Scientist: Which surface of the target does this binder cover?

Colleague: A patch of helices and adjoining loops on methylated-DNA--protein-cysteine methyltransferase, a DNA repair protein from Bacilli. All the structures are computed, and every shift in binding reflects how a prediction model rates the interface, not a measurement.

Scientist: Here is the target: MLYTATYPSKLGELILLSDEDNLLGLWFKDQKFFGAKYRLEDAEHLESRPISLALNWLAAYFAGENPDASVVPLRPEVTAFRTQVLHELQQVPYGETTTYKALSDQLQKNSEIKANKSRAIGNAVGHNPISLIIPCHRVVGSDGSLTGYAGGIERKKALLAMEQSNLHTA

And the starting minibinder, of 86 residues: DPYNSPRSLRLIKIALLGFAKKISKKYPEAKEFFDSFDYNSKDISPDKFFNQLDAKGYKNIDKGDLMDEFYEFIESDEFKEIKKQQ

How do they meet?

Colleague: Binder helix 4 lies against target Phe81, Arg82 and Ala120, while helix 1 and the preceding loop meet the target loop from Glu112 to Asn116. Each design is compared with the baseline, the best one so far.

Scientist: What does p.Ser8Asn do in binder helix 1?

Colleague: Predicted affinity is lower, so the baseline stands. Serine only grazes target Lys114, and asparagine finds no lasting partner. The binder shifts, bringing its Glu75 against target Asn116.

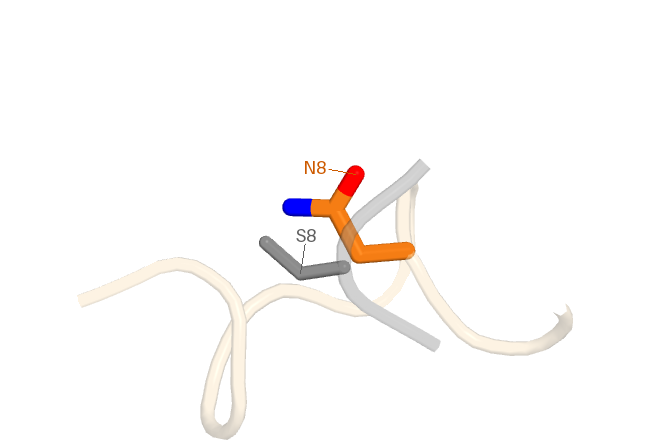
The p.Ser8Asn site, with the old binder overlaid on the new pose, the old side chain gray and the new orange; target residues, otherwise blue, are too distant to appear. Each close-up shows one of several predicted models, with close polar atoms joined by dashes; the discussion ignores those that don't recur across predictions.

Scientist: And p.Tyr71Lys, in helix 4?

Colleague: That design scores far below the baseline. Tyrosine rests against target Phe81, Lys117 and Ala120, whereas with lysine the binder cannot be placed reliably. A flexible, charged chain is probably a poor substitute for a broad ring here.

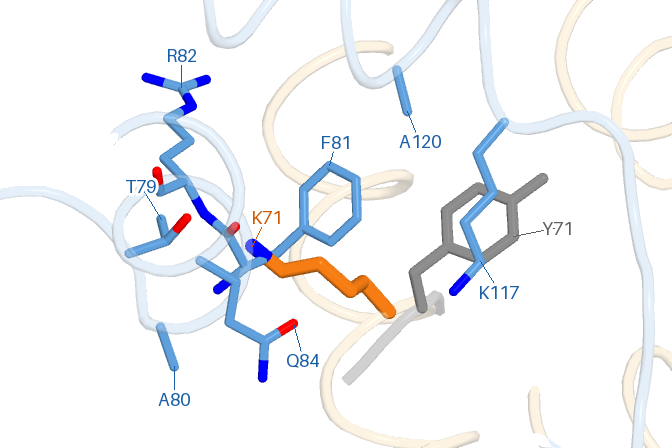
The p.Tyr71Lys variant overlaid on the earlier pose, near target Phe81, Lys117 and Ala120.

Scientist: What about p.Asp68Glu, on the same helix?

Colleague: Predicted affinity is much higher, and this becomes the baseline. Both acids touch target Phe81 and form a salt bridge with Arg82. Glutamate trades a hydrogen bond to target Thr79 for bonds to Asn123 and the Ala124 backbone, presumably because its extra methylene supplies the reach. Binder Ser8 also gains a bond to the target's Lys114 backbone, and binder Asp65 one to Asn123.

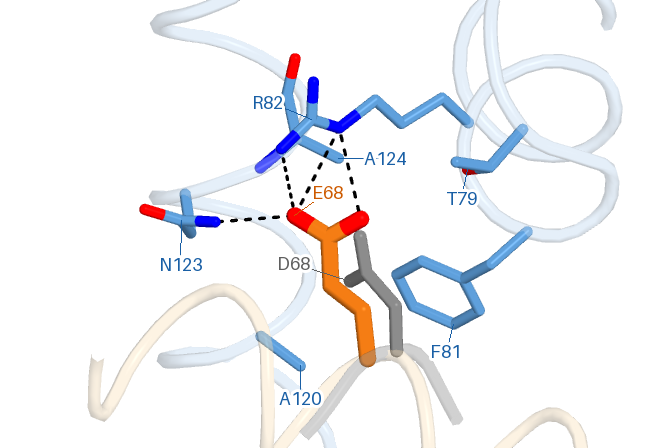
The p.Asp68Glu change among target Thr79, Phe81, Arg82, Asn123 and Ala124.

Scientist: How does p.Ile12Asn fare in helix 1?

Colleague: It is predicted to be very harmful. Isoleucine packs against target Ile113, which asparagine hardly reaches, suggesting that a useful hydrophobic contact is lost. Binder Tyr3 also loses hydrogen bonds to target Asp105 and Gln108.

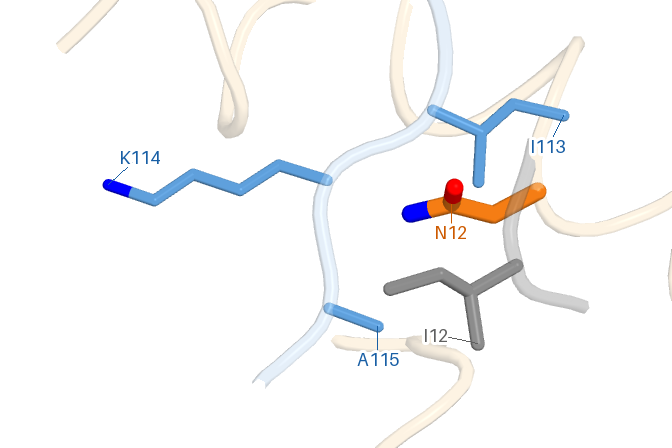
The p.Ile12Asn change beside target Ile113, Lys114 and Ala115.

Scientist: And p.Tyr3Phe, in the binder's opening loop?

Colleague: It is predicted to be harmless, with no gain, so tyrosine stays. Removing the hydroxyl removes the bonds to target Asp105 and Gln108, and contact with Lys101 and Asn116 goes too. The ring still lies on Lys114 and Ala115, so those bonds appear dispensable.

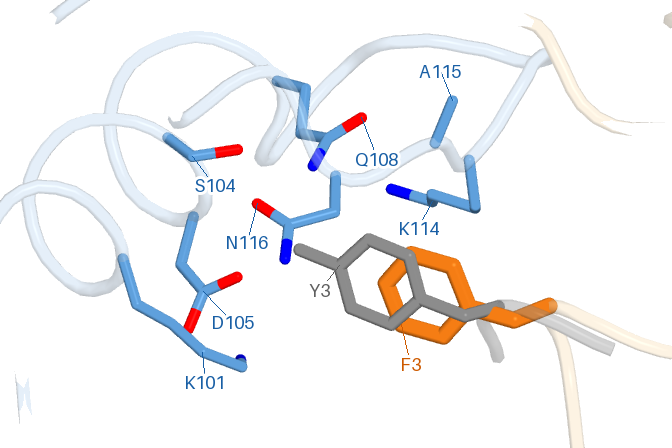
The p.Tyr3Phe change with target Asp105, Gln108, Lys114 and Ala115.

Scientist: What happens with p.Ser8Tyr?

Colleague: It scores below the baseline. Serine's bond to the target's Lys114 backbone gives way to glancing contacts with Ile113, Lys114 and Ala115, and binder Tyr3 loses some of its contacts. The ring may be too bulky to settle against this loop.

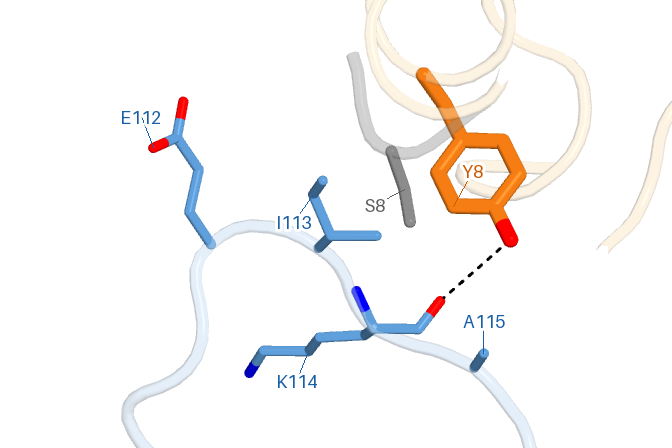
The p.Ser8Tyr change beside target Ile113, Lys114 and Ala115.

Scientist: And p.Gly64Glu, in helix 4?

Colleague: Predicted affinity is much lower. The glycine backbone forms a hydrogen bond with target Asn123, while glutamate merely leans against that residue. Having no side chain probably lets the helix approach closely enough to bond.

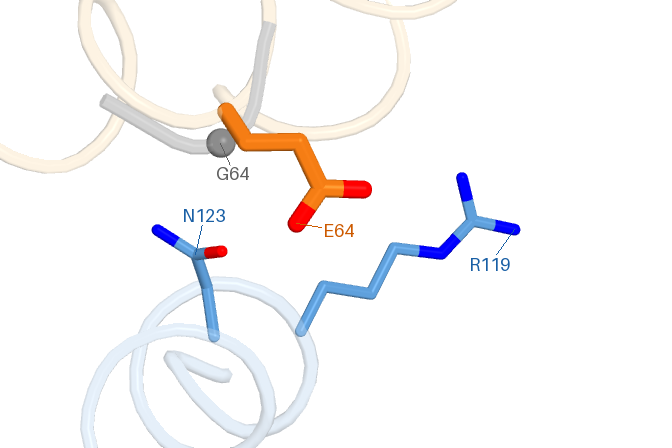
The p.Gly64Glu change near target Arg119 and Asn123.

Scientist: What does p.Asn51Arg do in helix 3?

Colleague: It scores level with the baseline and is not kept. Asparagine bonds to target Arg119, and arginine has no consistent contact, so that bond seems to contribute little.

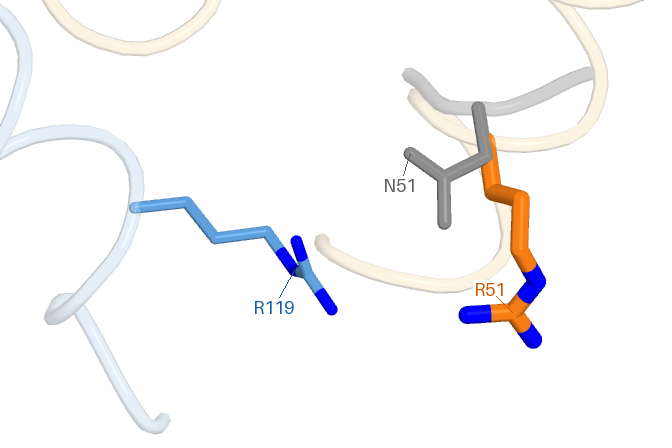
The p.Asn51Arg change with target Arg119.

Scientist: What about p.Ser8Asn on the present baseline?

Colleague: Here it scores above the baseline and is carried forward alongside Glu68. Asparagine keeps the bond to the target's Lys114 backbone and adds packing against that residue, although binder Tyr3 leaves target Asn116. The same change is predicted to be harmful with Asp68, so Glu68 may seat the binder where asparagine can reach the loop.

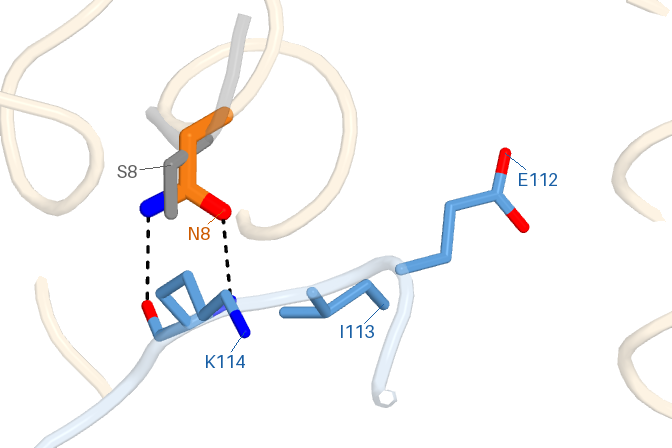
The p.Ser8Asn change beside target Glu112, Ile113 and Lys114.

Scientist: How does p.Ile12Trp compare?

Colleague: Predicted affinity is lower. Isoleucine now only brushes target Ile113 and Lys114, while tryptophan packs against Ile113 and Ala115. Contacts appear elsewhere too, but binder Asn8 loses its bond to Lys114, and binder Tyr3 its hydrogen bonds. The large ring may gain contact at its neighbours' expense.

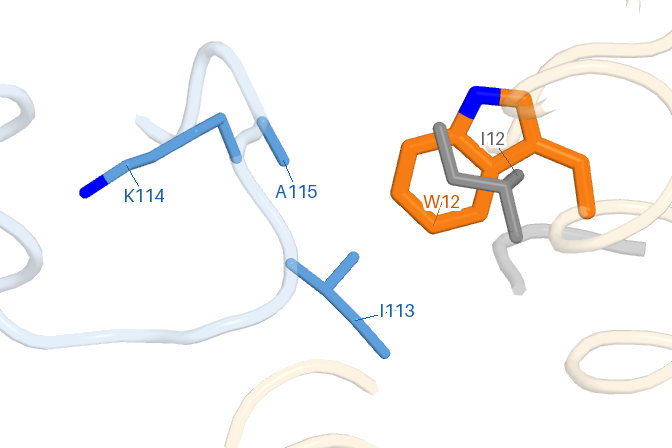
The p.Ile12Trp change with target Ile113, Lys114 and Ala115.

Scientist: And p.Glu68His, back in helix 4?

Colleague: This change is predicted to be harmful. Histidine packs broadly and bonds to target Arg82 and the Ala120 backbone, but lacks glutamate's salt bridge and its bonds to Asn123 and Ala124. Binder Asp65 also loses its bond to Asn123. The added packing apparently cannot compensate.

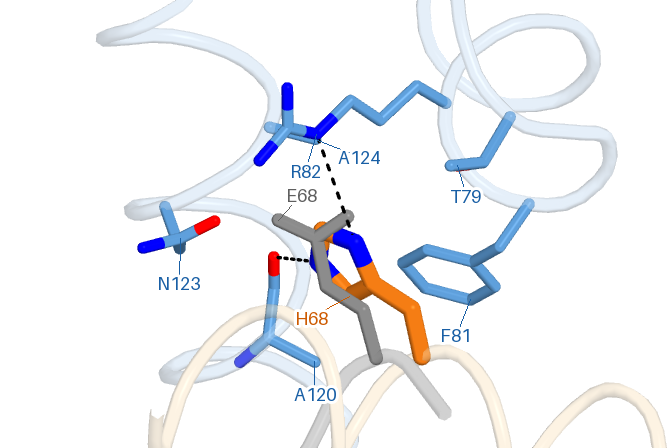
The p.Glu68His change among target Arg82, Ala120, Asn123 and Ala124.

Scientist: What about p.Glu72Lys, one turn along?

Colleague: The design scores far below the baseline. Glutamate bonds to target Thr79 and the backbone of Ala80 and Phe81, whereas lysine holds no stable contact. Backbone amides at the start of a helix generally welcome an acid, which may explain why reversing the charge costs so much. Binder Asp65 and Glu68 also lose their bonds to target Asn123.

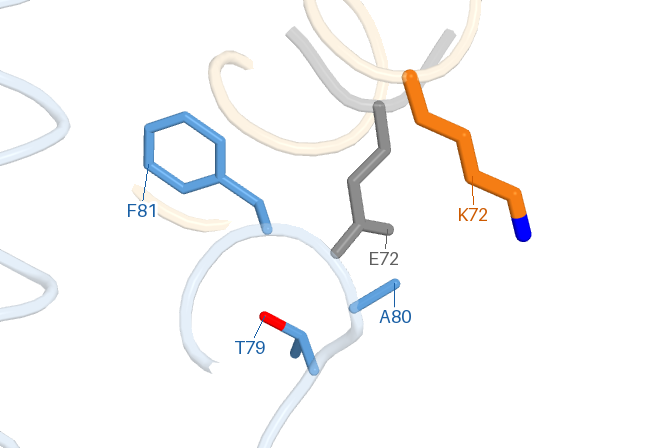
The p.Glu72Lys change near target Thr79, Ala80 and Phe81.

Scientist: How does p.Asn8Trp fare?

Colleague: Its predicted affinity is lower. Tryptophan retains the bond to the target's Lys114 backbone but loses the packing there. Binder Pro46 leaves target Ala115, and binder Tyr3 loses its hydrogen bonds. As with tyrosine at position 8, bulk may disturb the surrounding fit.

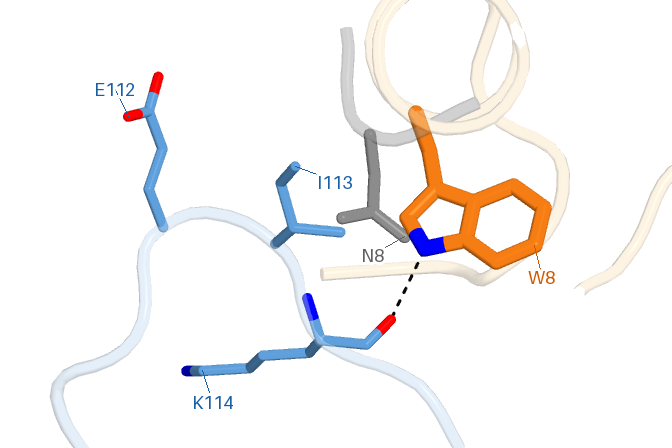
The p.Asn8Trp change beside target Glu112, Ile113 and Lys114.

Scientist: And p.Glu68Trp?

Colleague: It is predicted to be very harmful. Tryptophan lies against target Thr79, Phe81, Arg82 and Asn123, but makes neither the salt bridge nor the hydrogen bonds of glutamate. This site seems to need polar partners as well as coverage.

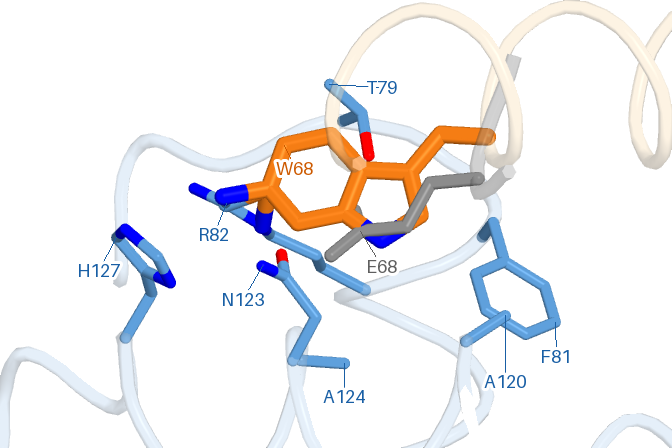
The p.Glu68Trp change among target Thr79, Phe81, Arg82 and Asn123.

Scientist: What does p.Asp65Glu do, also in helix 4?

Colleague: Predicted affinity is about the same, so aspartate stays. Either acid forms a salt bridge with target Arg82, and losing the bond to Asn123 has little apparent cost.

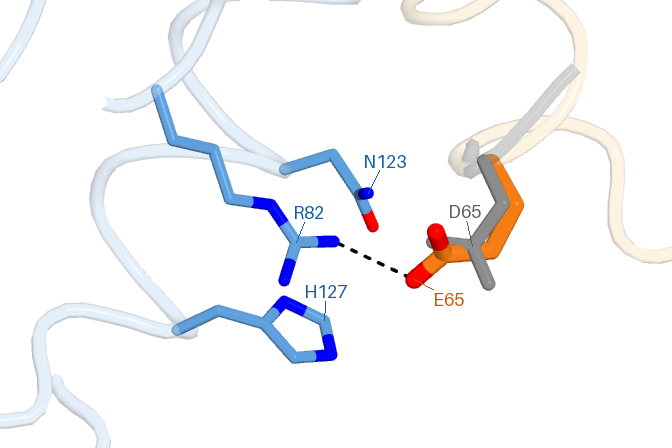
The p.Asp65Glu change near target Arg82, Asn123 and His127.

Scientist: And p.Lys83Gln, in helix 5?

Colleague: It is predicted to be harmless, leaving the baseline as it is. Lysine's packing and salt bridge with target Glu112 become a hydrogen bond, suggesting that a neutral polar partner suffices.

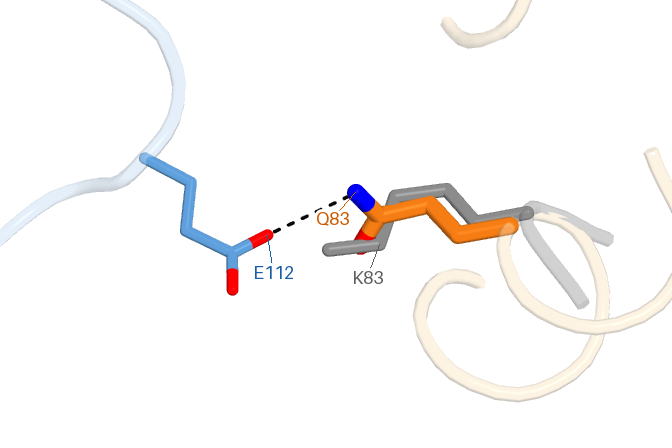
The p.Lys83Gln change with target Glu112.

Scientist: What happens with p.Glu68Gln?

Colleague: It scores far below the baseline. Glutamine bonds to target Thr79 and Arg82, but the salt bridge and the bonds to Asn123 and Ala124 disappear. Since it is nearly glutamate's size, the missing charge is the likely cause.

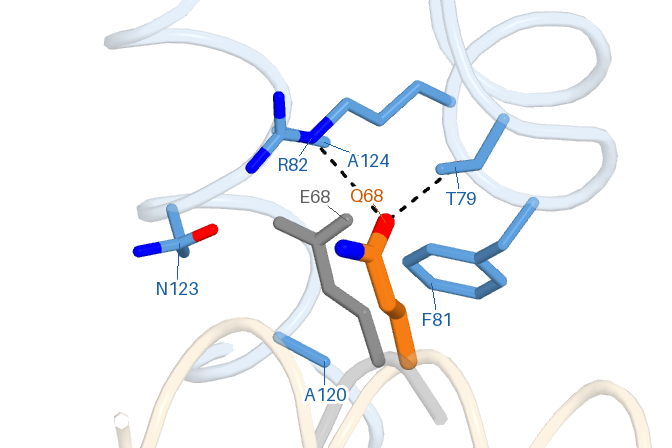
The p.Glu68Gln change among target Thr79, Arg82, Asn123 and Ala124.

Scientist: Which design ranks highest overall?

Colleague: The one combining p.Asp68Glu and p.Ser8Asn, with a confidently modelled interface and much higher predicted affinity than the start. Its sequence is: DPYNSPRNLRLIKIALLGFAKKISKKYPEAKEFFDSFDYNSKDISPDKFFNQLDAKGYKNIDKGDLMEEFYEFIESDEFKEIKKQQ

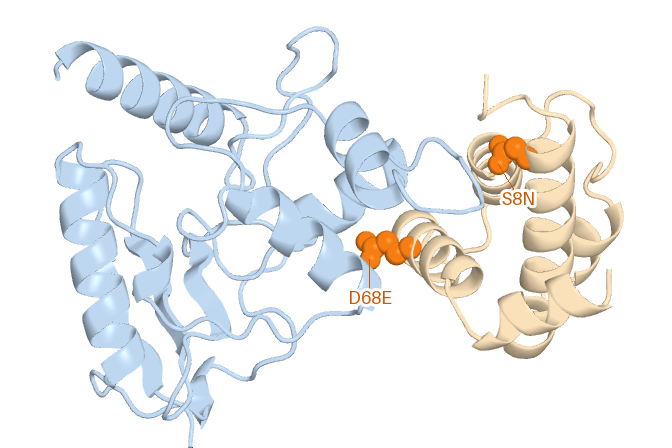
The whole final complex, with the target pale blue, the binder pale orange and the side chains from p.Ser8Asn and p.Asp68Glu as orange spheres.

Scientist: So what does this target want from a binder?

Colleague: The predictions favor an interface carried by binder helix 4. Glutamate at 68 appears to combine the charge for target Arg82 with the reach for Asn123 and Ala124. Around it, they favor glycine at 64 for close approach, tyrosine at 71 against target Phe81, and glutamate at 72 facing the target's backbone.

In binder helix 1, they favor isoleucine at 12 near target Ile113 and, once Glu68 is present, asparagine at 8 against target Lys114. Binder positions 3, 51, 65 and 83 each tolerate the one alternative tried.

They argue against large rings at binder positions 8 and 12, asparagine at 12, glutamate at 64, lysine at 71 or 72, and a shorter or uncharged side chain at 68, even one that touches more of the target.